Scientist: A lone tryptophan marks this site on the Sm domain of zebrafish Enhancer of mRNA-decapping protein 3.

The target sequence is: MALDWVGNLVSIHCGPTLGVYQGEISSVDQTSQTISLRNPFHNGVKCTVPEVTFSAMDIKDLKILEIS

The starting antibody Fv is: VH: EVTLKESGPALVKPTQTLTLTCTFSGFSLSEPLNGVGWIRQPPGKALEWLANILWNDIKAYNPSLKNRLTISKDTSKNQVVLTMTNMDPVDTATYYCARIHLLRPQVWGQGTMVTVSS VL: DIQMTQSPSSLSASVGDRVTITCLASEDVYNLLAWYQQKPGKAPKLLIYAADTLESGVPSRFSGSGSGTDYTLTISSLQPEDFATYYCQQYQSIRWTFGGGTKVEIK

Folding the sequences together gives this model.
Amino acid sequence: MALDWVGNLVSIHCGPTLGVYQGEISSVDQTSQTISLRNPFHNGVKCTVPEVTFSAMDIKDLKILEIS
Amino acid sequence: EVTLKESGPALVKPTQTLTLTCTFSGFSLSEPLNGVGWIRQPPGKALEWLANILWNDIKAYNPSLKNRLTISKDTSKNQVVLTMTNMDPVDTATYYCARIHLLRPQVWGQGTMVTVSS
Amino acid sequence: DIQMTQSPSSLSASVGDRVTITCLASEDVYNLLAWYQQKPGKAPKLLIYAADTLESGVPSRFSGSGSGTDYTLTISSLQPEDFATYYCQQYQSIRWTFGGGTKVEIK
């Protein structure tokens, strides 16, 4: 199993208040310590914005999703 | 300040199992996006990645060595352990552990030399 | 797995020369690429991460460039202390791979 980051579908867990996002990692910014997702879903509902950016500090868990 | 230190035997005999411990401070494997990786370098040769373990227990191994490697963590002790079975003289190398933060090795230990000989 | 092909394997240059080292990845690594300097008997020292971002304390004569599969480390004016072996490393995958190294000798 390849564990590649950018270009792969992931689930990002931000805790009970912010919930769960799913999308494709579009970038990782090492300077600002952020991860961005394109075409994001939030708690199963498609987001109206094309991209969401997360601070590493807000991420509680990250799972790589296999398309099946 | 983040520090890591490798410990284990300096000398092992062929066929023995090598156990290396990485003891670290300044971060915890209970914290998301943290992890520990192991890299080795035979004398005069290139760097070779061995294994990674992440805070959420995702593990990855060098496929050319995966039948010989096992990585585990003890979050409460701030330790990661690597075992490598069936050691051979070609496995003589300096072994490093490194903190993974946001996908990459951020801070490296000083390394420990392991010699495999009769 | 992602293979990293580094070239040249060695080079000799004079102080003041511009030196270029290249890494070719077998697939896109999305600028998740680092460059290290290693002197004999020492652990590798990070020079550049994210393909083009200088690590703190690294002299400005070092620079990184590239995208996709092709990446370059440049030393704009070689100094005597730059005698070392240089490695690239991709971290797009959790299964890291390093280039084979480039030994830089100064005359």

How do they meet?

Colleague: Every structure here is predicted, and every binding verdict is computed from those structures, not measured. Numbering is sequential along each chain; HC and LC mark the antibody's heavy and light chains, and unprefixed residues are the target's. That tryptophan, W5, lies against HC L54 and HC L103, while both chains gather around Q30.

Scientist: LC Q92 touches D4 and hydrogen-bonds to the W5 and V6 backbones, while LC I94 holds L3. Which way, if any, would LC Q92I/I94L move binding?

Colleague: Sharply downward, in the prediction. No reliable pose emerges. Isoleucine cannot make glutamine's side-chain hydrogen bond, which may matter, but neither mutation is tested alone.

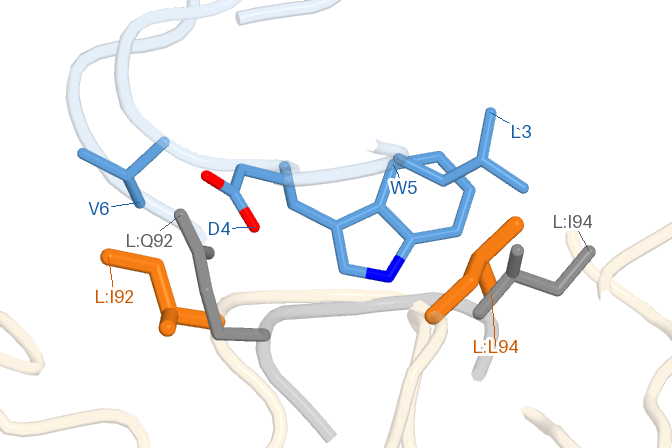
LC Q92I/I94L near L3, D4, W5 and V6, with old side chains gray, new ones orange and target residues blue. Throughout, dashed lines are the polar contacts of just the one model drawn; the description keeps to bonds found in a majority of the models.

Scientist: HC N56 hydrogen-bonds to the L62 backbone. In the model, does HC N56F tighten or loosen the complex?

Colleague: Neither; it is about unchanged. The ring rests on D61, L62 and K63, perhaps trading the bond for comparable packing.

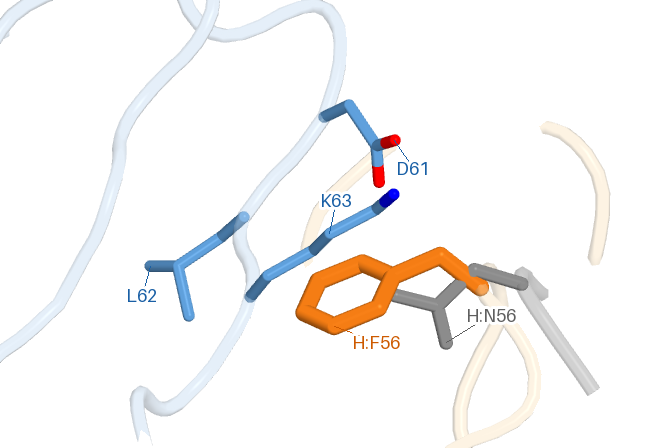
HC N56F beside D61, L62 and K63.

Scientist: HC L103 contacts W5 and V28, and HC R104 hydrogen-bonds to Q30. Does HC L103V/R104T reduce binding?

Colleague: Yes, it reduces predicted binding, and the pose is uncertain. Shortening neighbouring CDR-H3 side chains may leave the interface underfilled.

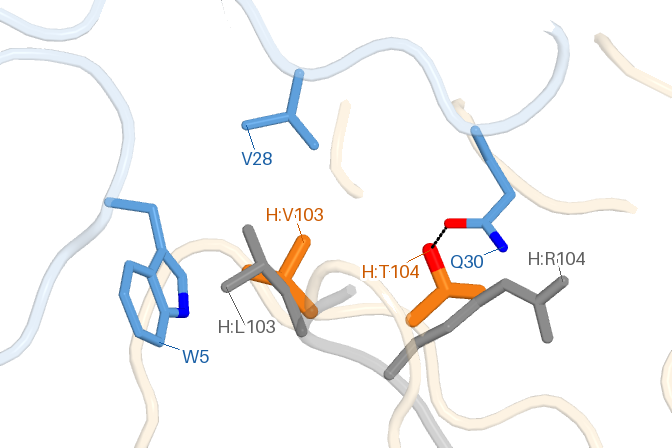
HC L103V/R104T with W5, V28 and Q30.

Scientist: HC R104 and LC Y91 both meet Q30, while LC E55 has no lasting contact. Judge HC R104L with LC E55Q/Y91T: does binding drop?

Colleague: No, predicted binding climbs greatly, and this mutant becomes the template for further mutations. LC T91 hydrogen-bonds to Q30, which HC L104 only grazes. LC L32 settles against V28 and Q30, and LC T53 bonds to T31. A small polar partner for Q30 may let the light chain sit closer, though no single mutation can take the credit.

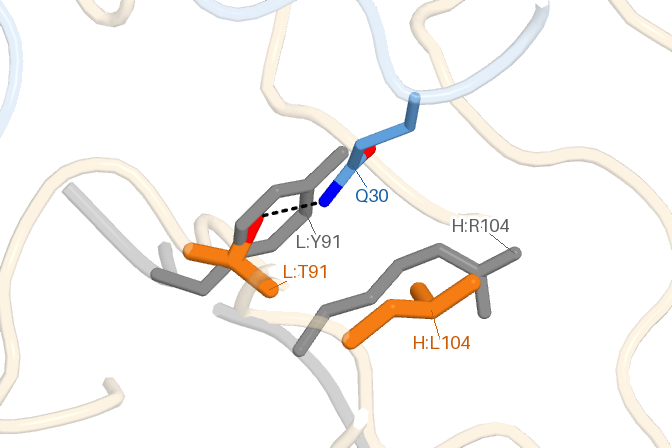
LC Y91T and HC R104L around Q30.

Scientist: HC N56 bonds to L62, HC H101 to Q33, and LC Q92 to W5 and V6. I'm curious whether HC N56I/H101Y with LC Q92M holds the target more firmly than the template does.

Colleague: No, less firmly in the model. LC M92 keeps the backbone pairing with W5, but the side-chain bonds to L62, Q33 and V6 disappear. The new heavy-chain residues only skim the target, probably too little to compensate.

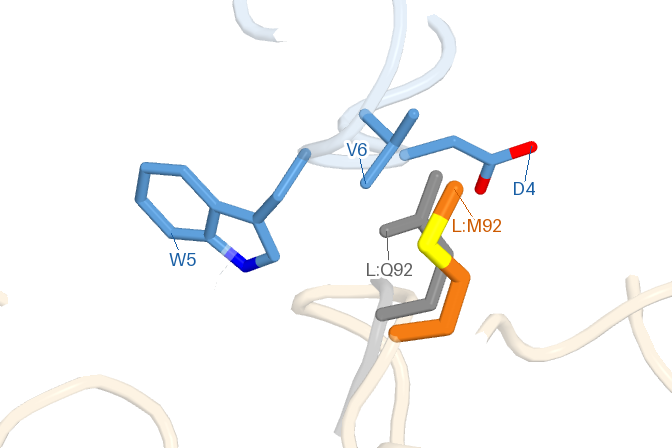
LC Q92M alongside D4, W5 and V6.

Scientist: HC L102 sits among V28, Q30, Q33 and I35, HC L103 is its interface neighbour, and LC A50 brushes Q30 and T31. Where would HC L102F/L103I with LC A50W move binding?

Colleague: Far downward, as computed, with no dependable pose. Two added aromatic side chains may crowd the surface around Q30.

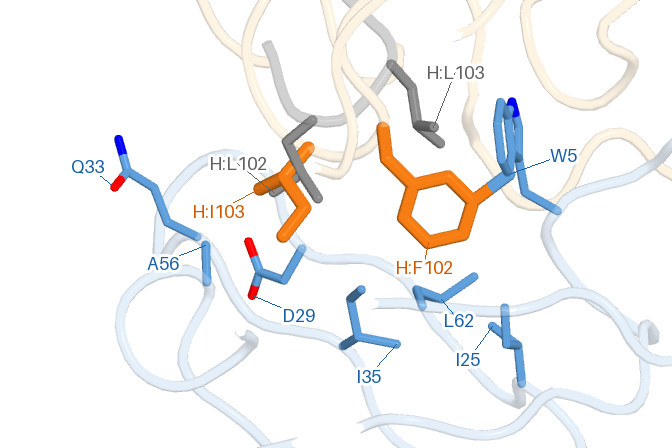
HC L102F/L103I with W5, I25, D29, Q33, I35, A56 and L62.

Scientist: LC L32 lies against V28 and Q30. Does LC L32F tighten or loosen the modelled complex?

Colleague: It loosens it greatly. The new contacts cannot be trusted, but this lone mutation suggests a space that fits leucine and not a rigid ring.

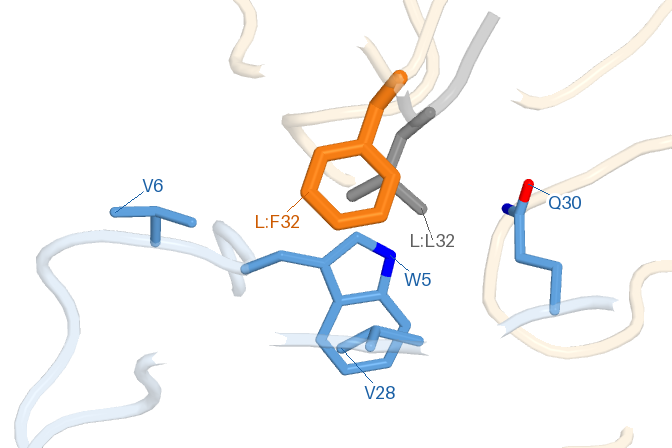
LC L32F near W5, V6, V28 and Q30.

Scientist: HC L54 touches W5, LC Y30 touches V6, and framework residue LC Y49 touches Q30. Does HC L54V with LC Y30W/Y49H reduce binding?

Colleague: No, predicted binding holds, and the template stays. HC V54 loses W5, LC W30 still covers V6, and LC H49 keeps Q30 while bonding to T31. Gains and losses may cancel.

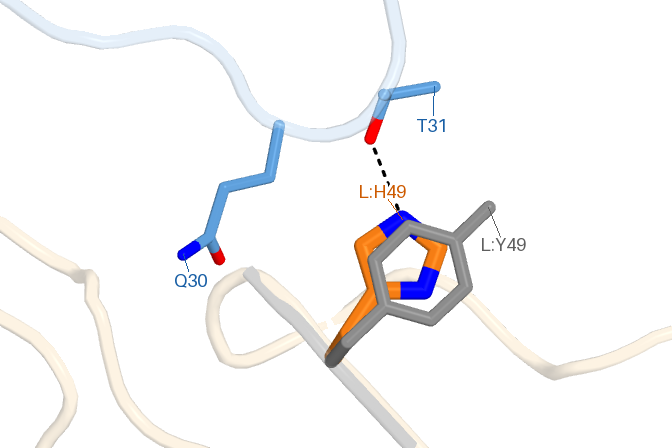
LC Y49H beside Q30 and T31.

Scientist: HC P32 rests on I59 and K60, HC I58 grazes I64, and LC Y49 meets Q30. Judge HC P32V/I58V with LC Y49Q: does binding drop?

Colleague: Yes, it drops in the prediction. HC V32 keeps proline's partners, HC V58 brushes M1, and LC Q49 bonds to T31 and the Q30 backbone. Hydrogen bonds to L62 and Q33 vanish elsewhere, possibly outweighing those gains.

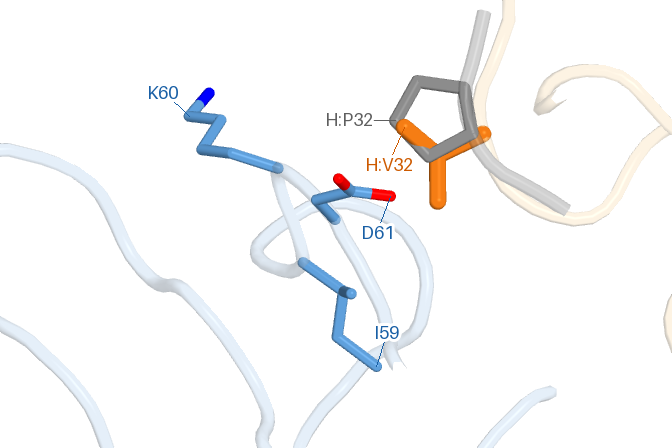
HC P32V with I59, K60 and D61.

Scientist: HC N56 bonds to the L62 backbone, and HC L104 hardly reaches Q30. Would HC N56D/L104R leave the target more firmly bound?

Colleague: Yes, more firmly in the model, making this the template. HC D56 only grazes L62, but the restored HC R104 bonds to Q30 through its own backbone, and HC L33 settles onto I59 and L62. That repacking may help, though the mutations' effects cannot be separated.

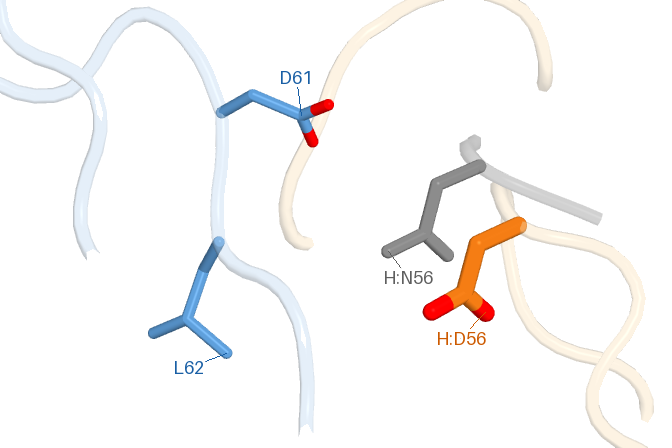
HC N56D next to D61 and L62.

Scientist: HC P32 now touches K60 and D61, while LC Q92 bonds to W5 and V6. In what direction, if any, would HC P32V with LC Q92N move binding?

Colleague: Steeply downward, by prediction. LC N92 keeps glutamine's bonds, and HC V32 meets I59, D61 and L62. HC L33 shifts off I59 and L62, and HC W55 loses W5, but the contacts do not clearly explain so large a fall.

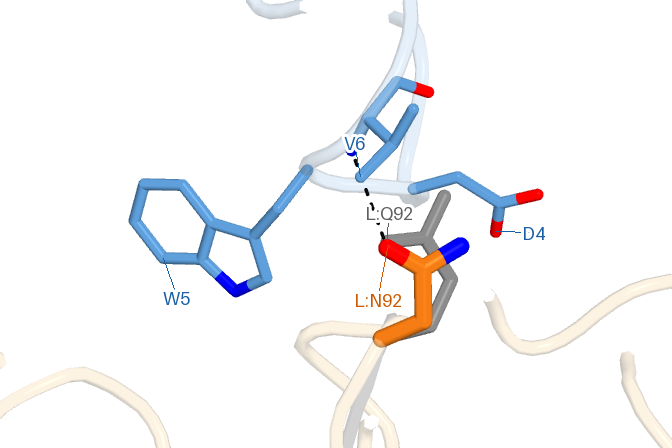
LC Q92N near D4, W5 and V6.

Scientist: HC I100, in CDR-H3, makes no consistent target contact. Does HC I100F tighten or loosen the computed complex?

Colleague: It tightens it, and joins the template. The phenylalanine reaches W5, suggesting that the longer aromatic side chain fills space beside the indole that isoleucine leaves open.

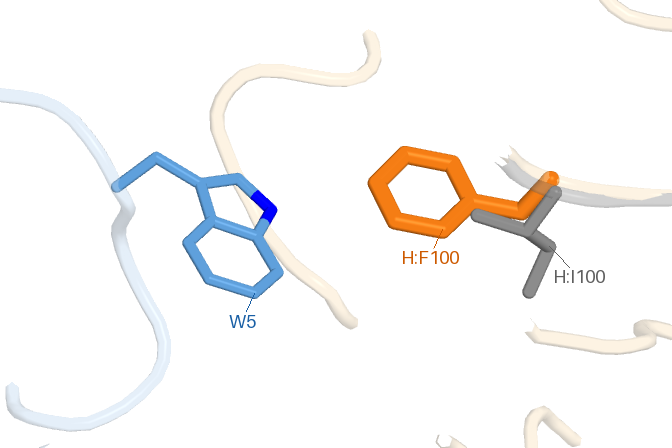
HC I100F beside W5.

Scientist: LC D52 has no stable target partner, and LC Q92 still bonds to W5 and V6. Does LC D52S/Q92N reduce binding?

Colleague: No, modelled binding holds, so the template is unchanged. LC S52 also lacks a partner, and LC N92 keeps the same bonds, so the shorter amide seems sufficient.

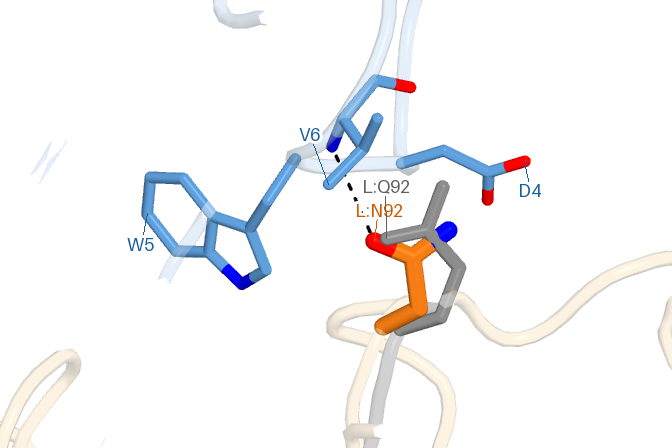
LC Q92N with D4, W5 and V6.

Scientist: In this template HC P32 touches D61, and LC Q92 holds W5 and V6. Judge HC P32V with LC Q92N here: does binding drop?

Colleague: No, it is predicted to hold steady, and the template stays. HC V32 spans I59 through L62, and LC N92 keeps its bonds. The same pair does much harm before HC I100F, so extra packing on W5 may make the interface more forgiving.

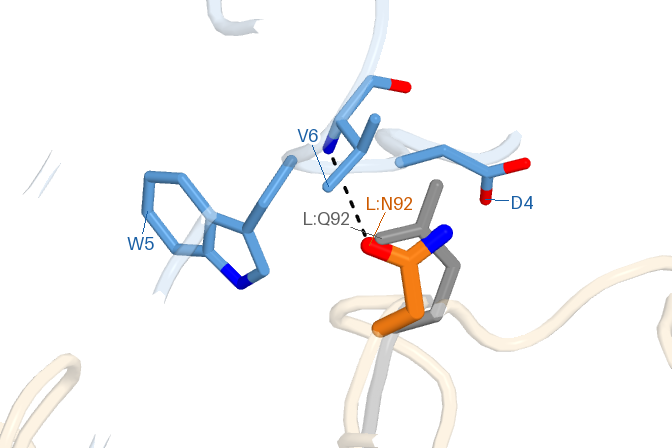
LC Q92N alongside D4, W5 and V6.

Scientist: HC R104 now just brushes Q30 and Q33. I wonder whether HC R104Y holds the target more firmly than the template does.

Colleague: No, far less firmly in the prediction, with no credible pose. Arginine and leucine both appear here in improved mutants, so charge seems dispensable; tyrosine's stiff ring may simply fit poorly.

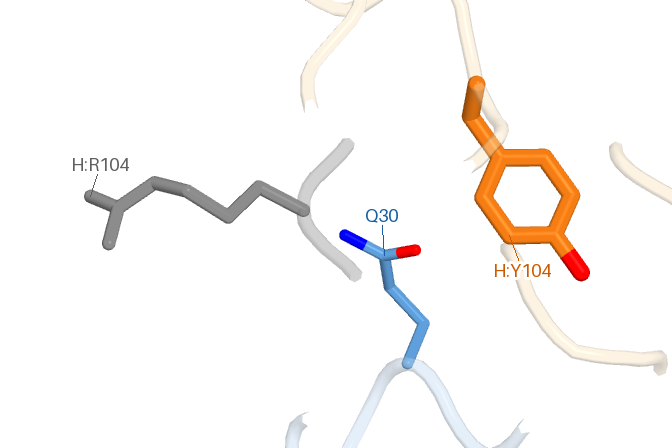
HC R104Y near Q30, with the old binder laid onto the new pose.

Scientist: Which design comes out best overall?

Colleague: The one carrying HC N56D/I100F and LC E55Q/Y91T, with HC R104 restored. It is predicted to bind far better than the start, through a confidently modelled interface.

Its sequence is: VH: EVTLKESGPALVKPTQTLTLTCTFSGFSLSEPLNGVGWIRQPPGKALEWLANILWDDIKAYNPSLKNRLTISKDTSKNQVVLTMTNMDPVDTATYYCARFHLLRPQVWGQGTMVTVSS VL: DIQMTQSPSSLSASVGDRVTITCLASEDVYNLLAWYQQKPGKAPKLLIYAADTLQSGVPSRFSGSGSGTDYTLTISSLQPEDFATYYCQQTQSIRWTFGGGTKVEIK

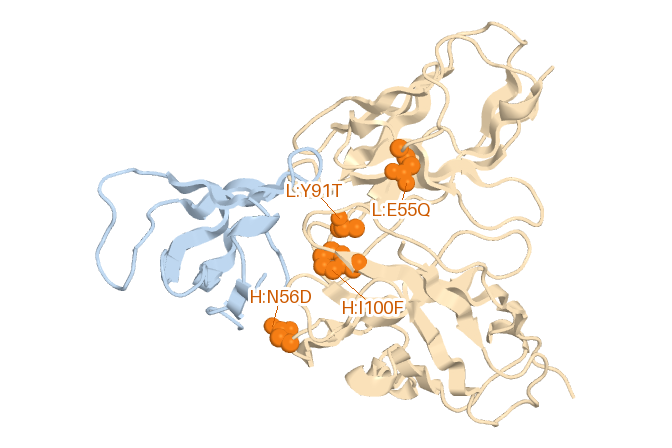
The whole final complex, target pale blue and binder pale orange, with side chains that differ from the start as orange spheres.

Scientist: What does this target want from a binder?

Colleague: The predictions favor hydrophobic packing around W5, from HC L54, HC W55, HC L102 and HC F100, the only mutation that helps when tested alone. They favor backbone pairing with L3 and W5 through LC I94 and LC Q92, with an amide side chain at the latter to bond to V6. Around V28 and Q30, they favor leucine at LC 32 and possibly a small polar residue at LC 91, while HC L33 covers I59 and L62.

They argue against phenylalanine at LC 32, tyrosine at HC 104, shortening HC 103 and HC 104 together, and giving up several hydrogen bonds at once. An added ring is expected to help beside W5, but is risky around Q30.